Scientist: What surface does this antibody Fv cover?

Colleague: A largely polar patch of helices, strands and loops on an HTH arsR-type domain-containing protein from Apilactobacillus. All structures and effects here are computed predictions, not measurements.

Scientist: The target is: MNTFKKGLKTLGRALNDETRINILYYLIQNGDTNVQTLVEHTQKSQTSISHHLRILTDSGLAKIQKQGRNHYYSISDKHVETILQILKDHFSE

The starting Fv is: VH: EVQLQQSGAELVRPGASVKLSCTASGFTFGSQQTHWVKQRPEQGLEWIGRIDYTDGDTRYAPKFQDKATITADTSSNTAYLQLSSLTSEDTAVYYCTRPSYDFGAAFAYWGQGTTLTVSS VL: DIQMTQTTSSLSASLGDRVTISCRASQDINDFLNWYQQKPDGTVKLLIYYADSLASGVPSRFSGSGSGTDYSLTISNLEQEDIATYFCQQRDESPRTFGGGTKVEIK

Here is the predicted structure of the unmutated complex.
Amino acid sequence: MNTFKKGLKTLGRALNDETRINILYYLIQNGDTNVQTLVEHTQKSQTSISHHLRILTDSGLAKIQKQGRNHYYSISDKHVETILQILKDHFSE
Amino acid sequence: EVQLQQSGAELVRPGASVKLSCTASGFTFGSQQTHWVKQRPEQGLEWIGRIDYTDGDTRYAPKFQDKATITADTSSNTAYLQLSSLTSEDTAVYYCTRPSYDFGAAFAYWGQGTTLTVSS
Amino acid sequence: DIQMTQTTSSLSASLGDRVTISCRASQDINDFLNWYQQKPDGTVKLLIYYADSLASGVPSRFSGSGSGTDYSLTISNLEQEDIATYFCQQRDESPRTFGGGTKVEIK
């Protein structure tokens, strides 16, 4: 299986949802973010945010750092951050 | 443009508490964290912790967990660093800083620093 | 916590020299590596993010390189204004941690 094409499909699935896009941009901007903070930021249900975060972590685009009972999320790969940065710059022109 | 203005120098006695402030201007929606960094004379930089303005969530480096309390007043765009039970080890310059989305969440904006001197 | 090591705490160089500052992480930090400049007056500026990306307004004589655990900052043509202390920082994991700094002086 071609790893590059699989990676592109994974990224496409992650970006094909407005809530996941909002989560990704928040994580790029702030990093190290608790689930409850994302619930507050997006104004979506905790169930919805947890679902989206699972999609992002299962795809390898986000990672979890556990500290006690808290789960903190951040982007796992600088290339995802870079691509989103390029697209943000392009569409903000 | 983003600017961070910190409160003035403090001279305090051992055992006291102090509260330092950092007021931000020029921010657009989407940058929701203020971080605090300590620098002792002739020493490196140490991350103390951060506050997320979205819900007041805080996170601290382990060595500062029992020393520092970070709070914020979102109506005035001001973050605070409170240091308790002050000792000579707390004599340092304290910086507030904020990450930038445009620069990979690196600390792109820094306050001018606040000098804290703990002396008897 | 991820330890960041700058083994050279101070170096002296002549104006016009190429200067390289090293930084080593205790584990792979996935290129989440920043470089900061602190001038003698205490002013701190971001130079490099993502290991090799130049921040806005930073002169092109600054460049970053490296991957995994080993990173470096290069000043290709040292100028008087580059007299400062340089810190690396990782942001792969919280807490964000800094190297001990490398002071650059003119000899």

Colleague: Numbering is sequential along each chain. Binder residues carry VH or VL; the others are the target's.

Scientist: Does the candidate with VH Gln32→Arg and VL Glu93→Tyr bind less well than the start?

Colleague: No, it is predicted to bind far better, and becomes the running best. In CDR-H1, VH Arg32 keeps the backbone hydrogen bond to Asn30 and now rests against Tyr26 and Asn30. In CDR-L3, VL Glu93 only grazed Gln65, whereas tyrosine lies against Lys63 and Gln65. Both larger side chains probably bury more surface.

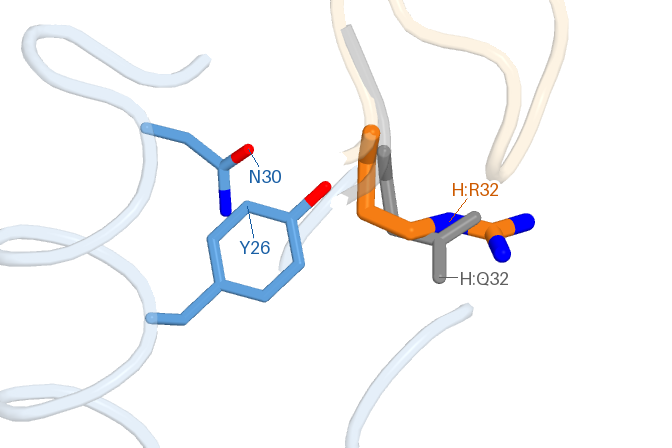
VH Gln32→Arg beside Tyr26 and Asn30, with the old side chain gray, the new one orange and target residues blue. Dashes in these pictures mark polar contacts in a single prediction; the text counts only contacts that most of the models share.

Scientist: Is binding diminished with VH Ser31→Thr, VH Asp52→Asn and VL Tyr93→His?

Colleague: Yes, greatly, by prediction. No reliable pose emerges, so the cause is unclear. VH Ser31 was peripheral, but VH Asp52 in CDR-H2 hydrogen-bonded to Tyr26, and VL Tyr93 covered Lys63 and Gln65.

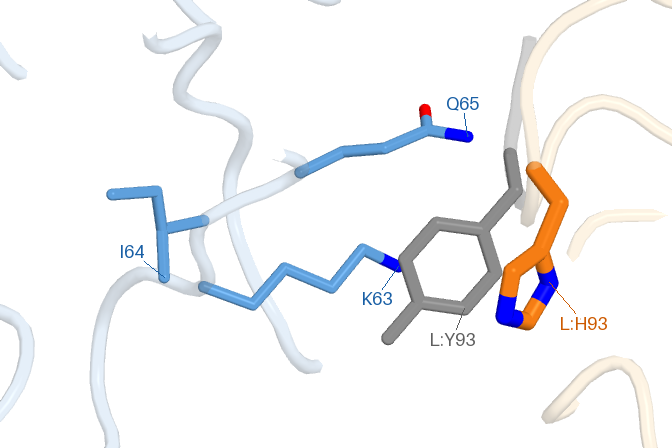
VL Tyr93→His, laid onto the earlier pose, near Lys63, Ile64 and Gln65.

Scientist: Rate VH Arg50→Ile, VH Asp55→Arg and VL Phe32→Tyr as positive, negative or null for affinity.

Colleague: Strongly negative, most likely. The Fv cannot be placed with confidence. VH Arg50 lay near Asp32, and VL Phe32 in CDR-L1 rested on Ser76, Asp77 and Lys78. VH Asp55 hydrogen-bonded to Thr37, a close fit that a long arginine may not reproduce.

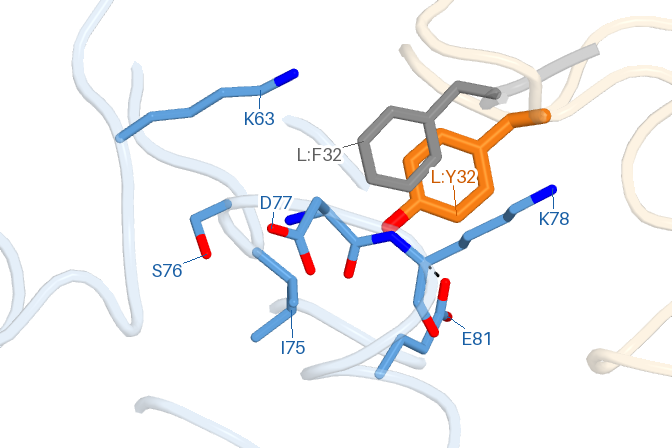
VL Phe32→Tyr near Lys63, Ser76, Asp77, Lys78 and Glu81.

Scientist: Sort VH Asp57→Thr, VL Tyr50→Gln and VL Arg96→Thr: stronger binder, weaker binder or no change?

Colleague: A much weaker predicted binder, with an uncertain pose. VL Arg96 hardly reached the target, but VH Asp57 hydrogen-bonded to Asn34, and VL Tyr50 in CDR-L2 engaged Lys78 and Glu81. Glutamine lacks that broad ring, though any of the three could be responsible.

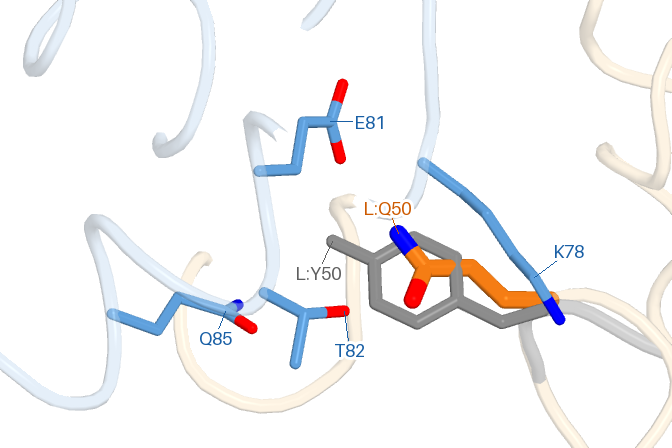
VL Tyr50→Gln, laid onto the earlier pose, near Lys78, Glu81 and Gln85.

Scientist: True or false: VL Phe32→Leu with VL Tyr93→Ser strengthens binding.

Colleague: False; predicted binding gets weaker. Leucine keeps Lys78 but loses Ser76 and Asp77. Serine hydrogen-bonds to Gln65 but no longer covers Lys63, and VH Tyr101 lets go of Gln85. Smaller side chains seem to leave too little surface in contact.

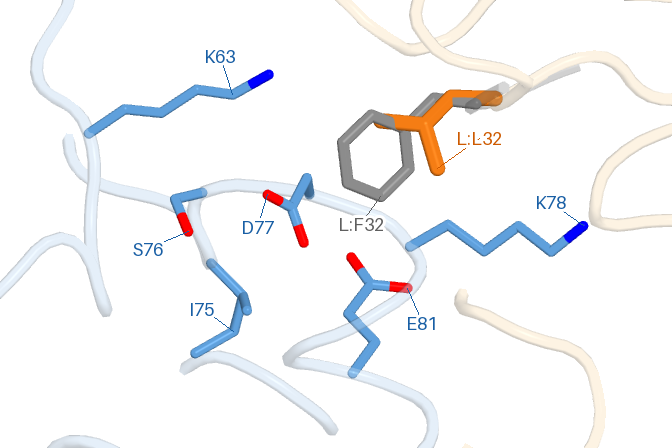
VL Phe32→Leu near Ser76, Asp77 and Lys78.

Scientist: Briefly, how do VH Asp52→Asn and VL Asp52→Gln change binding?

Colleague: They erode it sharply in the prediction. VH Asn52 loses the hydrogen bond to Tyr26, and VL Gln52 loses a salt bridge with Lys78. The Fv shifts, pulling VH Arg32 off Tyr26 and Asn30. Neutral amides accept hydrogen bonds less strongly than carboxylates and cannot pair charges, which may explain it.

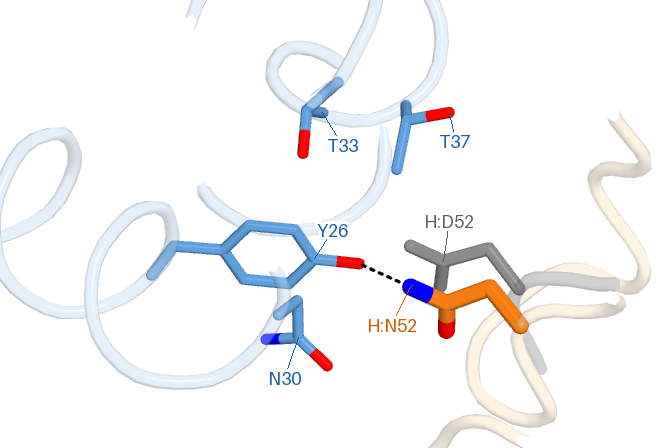
VH Asp52→Asn near Tyr26, Asn30 and Thr37.

Scientist: Does VH Ala106→Arg bind less well than the running best?

Colleague: No, it is predicted to bind better, and is carried forward. This CDR-H3 alanine had no stable contact, while arginine reaches Glu81 and forms a salt bridge, the likely source of the gain. Nearby, VH Tyr101 trades contact with Lys88 for Glu81.

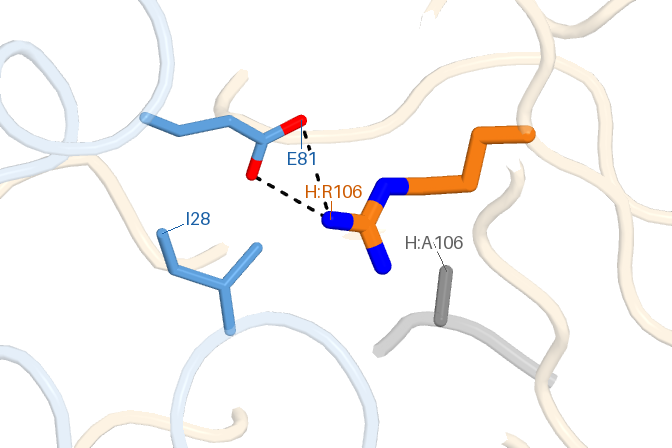
VH Ala106→Arg near Ile28 and Glu81, with the old binder laid onto the new pose.

Scientist: Is binding diminished with VH Thr54→Arg and VL Tyr50→Trp?

Colleague: Yes, the predicted loss is large. There is no trustworthy pose. VH Thr54 hydrogen-bonded to Tyr26 and nestled among Thr37, Glu40 and His41, where arginine may be too big. Tryptophan lacks the hydroxyl that VL Tyr50 can offer Glu81.

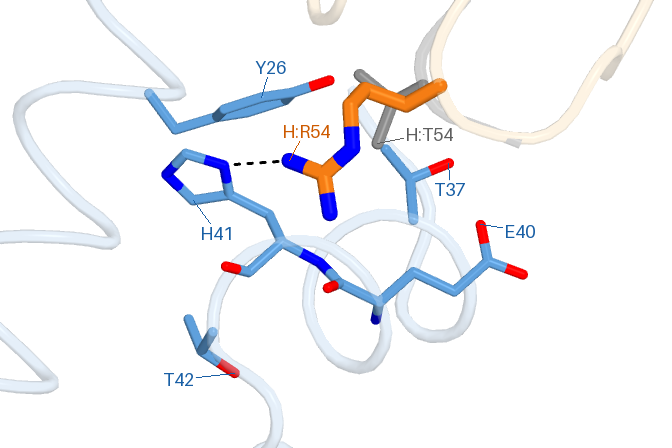
VH Thr54→Arg near Tyr26, Thr37, Glu40 and His41.

Scientist: How would you rate VH Gln33→Thr, VH Arg59→Gln and VH Tyr101→Trp for affinity?

Colleague: Very negative, most likely. Threonine loses the hydrogen bond to Asp32's backbone, and glutamine loses the salt bridge to its side chain. Tryptophan leaves Ile28, Gln29 and Glu81 for Lys88, Asp89 and Ser92. The Fv moves and VH Arg50 also releases Asp32, so the new contacts apparently cannot replace that anchor.

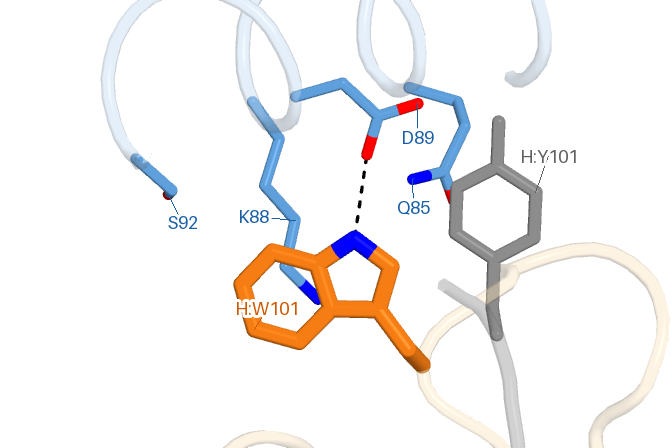
VH Tyr101→Trp near Gln85, Lys88, Asp89 and Ser92, with the old binder laid onto the new pose.

Scientist: Which bin for VL Asp92→Asn: stronger, weaker or no change?

Colleague: Much weaker, as predicted, and without a dependable pose. The aspartate made a backbone hydrogen bond and a salt bridge with Lys63. Removing its charge seems costly in this version of CDR-L3.

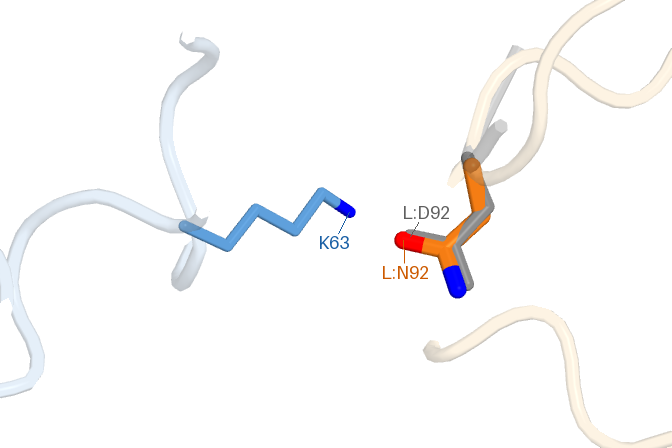
VL Asp92→Asn, laid onto the earlier pose, near Lys63.

Scientist: True or false: VH Gly104→Phe with VL Asp31→Asn strengthens binding.

Colleague: False; modelled binding gets far weaker. Phenylalanine leans on Gln85 but loses glycine's backbone hydrogen bond to it. Asparagine still touches Lys78, without the salt bridge. Some CDR-H1 and CDR-H2 contacts also go. Added bulk apparently does not repay the lost polar bonds.

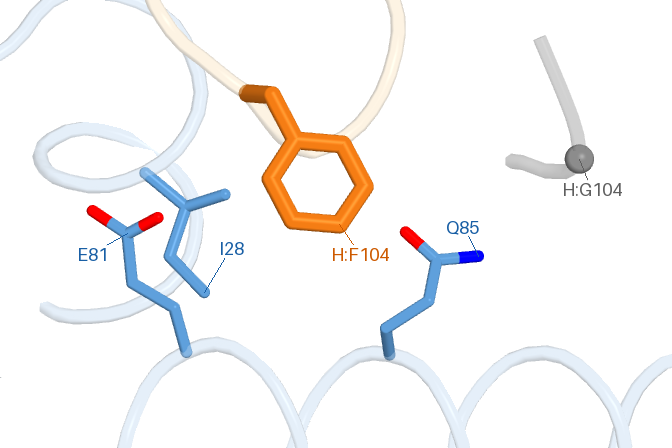
VH Gly104→Phe near Ile28, Glu81 and Gln85, with the old binder laid onto the new pose.

Scientist: What do VL Asp92→Asn, VL Ser94→Pro and VL Arg96→Tyr do to binding?

Colleague: They boost predicted binding, and all three join the running best. Asparagine keeps the backbone hydrogen bond to Lys63 and replaces the salt bridge with another hydrogen bond. Proline gives up a backbone bond to Gln65 and settles against Asp32, which tyrosine only brushes. VL Asn30 gains a bond to Ser76's backbone.

Since VL Asp92→Asn fares badly alone, its effect depends on its neighbours. Proline may stiffen the loop, and removing arginine may offset the lost negative charge, but neither is isolated.

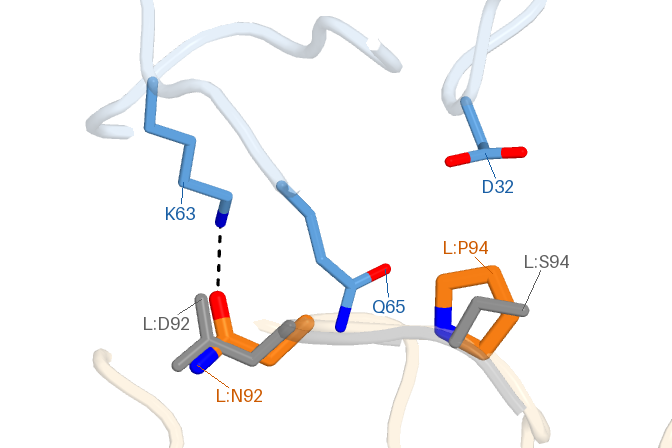
VL Asp92→Asn and VL Ser94→Pro near Asp32, Lys63 and Gln65.

Scientist: Does the candidate with VH Gln33→His, VL Asn30→Val and VL Pro94→Tyr bind less well?

Colleague: Yes, far less well in the model. Histidine bonds to Asn30's backbone instead of Asp32's. Valine's side chain cannot make asparagine's hydrogen bonds to Ser76 and Asp77. Tyrosine leaves Asp32 and makes a backbone bond to Gln65. Loosening both loops of the target plausibly explains the loss.

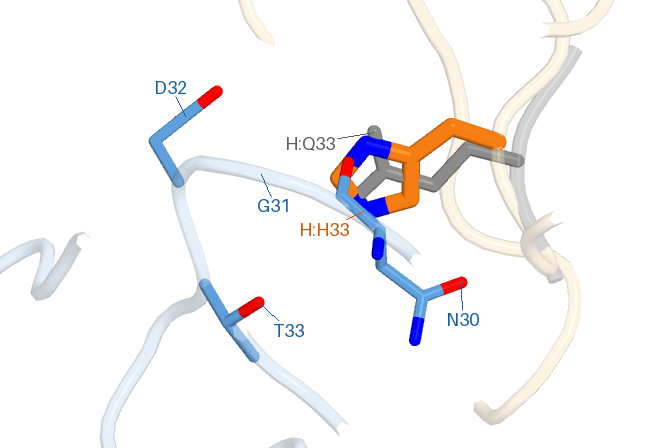
VH Gln33→His near Asn30, Asp32 and Thr33.

Scientist: Is binding diminished with VL Asp31→Asn and VL Phe32→Tyr?

Colleague: Yes, the computed drop is steep. Tyrosine adds hydrogen bonds to Glu81 and the backbones of Ile75 and Asp77, but asparagine again forfeits the Lys78 salt bridge, and VH Tyr101 loses Ile28, Gln29 and Glu81. Those losses seem to outweigh the new bonds.

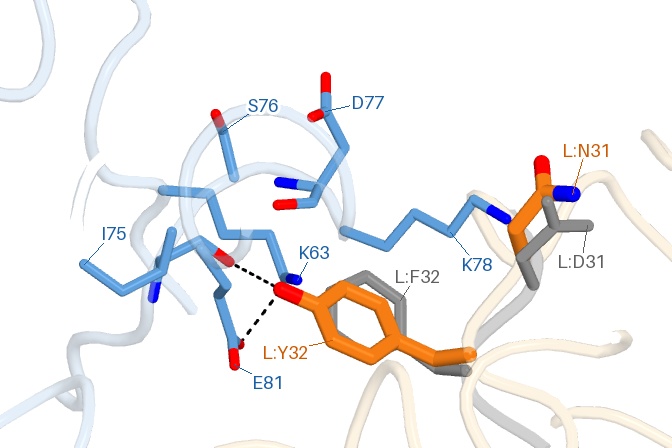
VL Phe32→Tyr and VL Asp31→Asn near Ile75, Asp77, Lys78 and Glu81.

Scientist: Rate VH Arg59→Tyr for affinity.

Colleague: Negative, most likely. This CDR-H2 tyrosine keeps the Gln65 hydrogen bond and Tyr72 contact, but loses the Asp32 salt bridge, even as VL Tyr96 gains a hydrogen bond to Asp32. As with glutamine here, the missing positive charge is the probable cost.

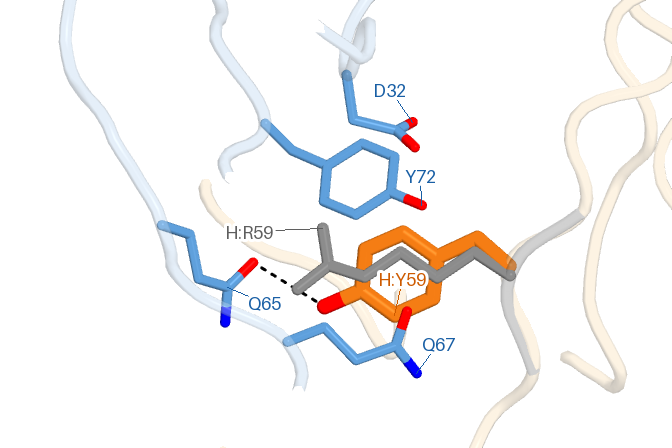
VH Arg59→Tyr near Asp32, Gln65, Gln67 and Tyr72.

Scientist: Sort VH Gln33→Leu with VL Pro94→Asn: stronger, weaker or no change?

Colleague: A far weaker binder is expected. Its placement is unresolved. Leucine cannot supply glutamine's hydrogen bond to Asp32's backbone, and asparagine removes the proline ring that sat against Asp32. Either could matter.

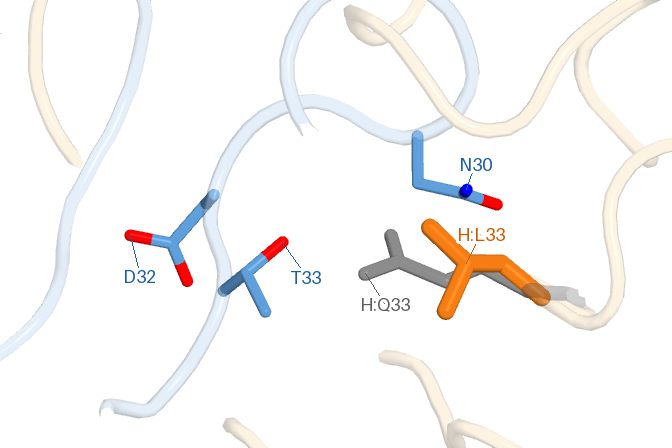
VH Gln33→Leu, laid onto the earlier pose, near Asn30, Asp32 and Thr33.

Scientist: Which design comes out best overall?

Colleague: The one combining VH Gln32→Arg and Ala106→Arg with VL Asp92→Asn, Glu93→Tyr, Ser94→Pro and Arg96→Tyr. It has a confident modelled interface and is predicted to bind far better than the start.

Its sequence is: VH: EVQLQQSGAELVRPGASVKLSCTASGFTFGSRQTHWVKQRPEQGLEWIGRIDYTDGDTRYAPKFQDKATITADTSSNTAYLQLSSLTSEDTAVYYCTRPSYDFGARFAYWGQGTTLTVSS VL: DIQMTQTTSSLSASLGDRVTISCRASQDINDFLNWYQQKPDGTVKLLIYYADSLASGVPSRFSGSGSGTDYSLTISNLEQEDIATYFCQQRNYPPYTFGGGTKVEIK

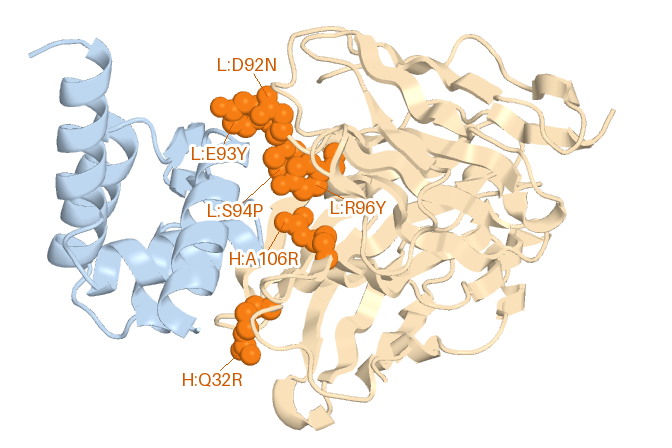
The final complex, with the target pale blue, the binder pale orange and side chains that differ from the start as orange spheres.

Scientist: So what does this target want from a binder?

Colleague: The predictions favor matched charges: arginines at VH 50 and 59 for Asp32, arginine at VH 106 for Glu81, and aspartates at VL 31 and 52 for Lys78. Single substitutions support VH 59 and 106; the rest is inferred from contacts and combined changes.

Around Tyr26 and Thr37, they favor short polar residues: VH Asp52, Thr54 and Asp55. VH Arg32 covers Tyr26 and Asn30, while VH Gln33, VH Gly104 and VL Asn30 supply hydrogen bonds. Aromatics at VL 32, 50 and 93 and VH 101 provide broad contact.

They disfavor shrinking those rings, crowding the short residues, or trading a salt bridge for extra contact. Neutralizing VL 92 is favored only alongside VL Pro94 and Tyr96, so that loop is best judged as a unit.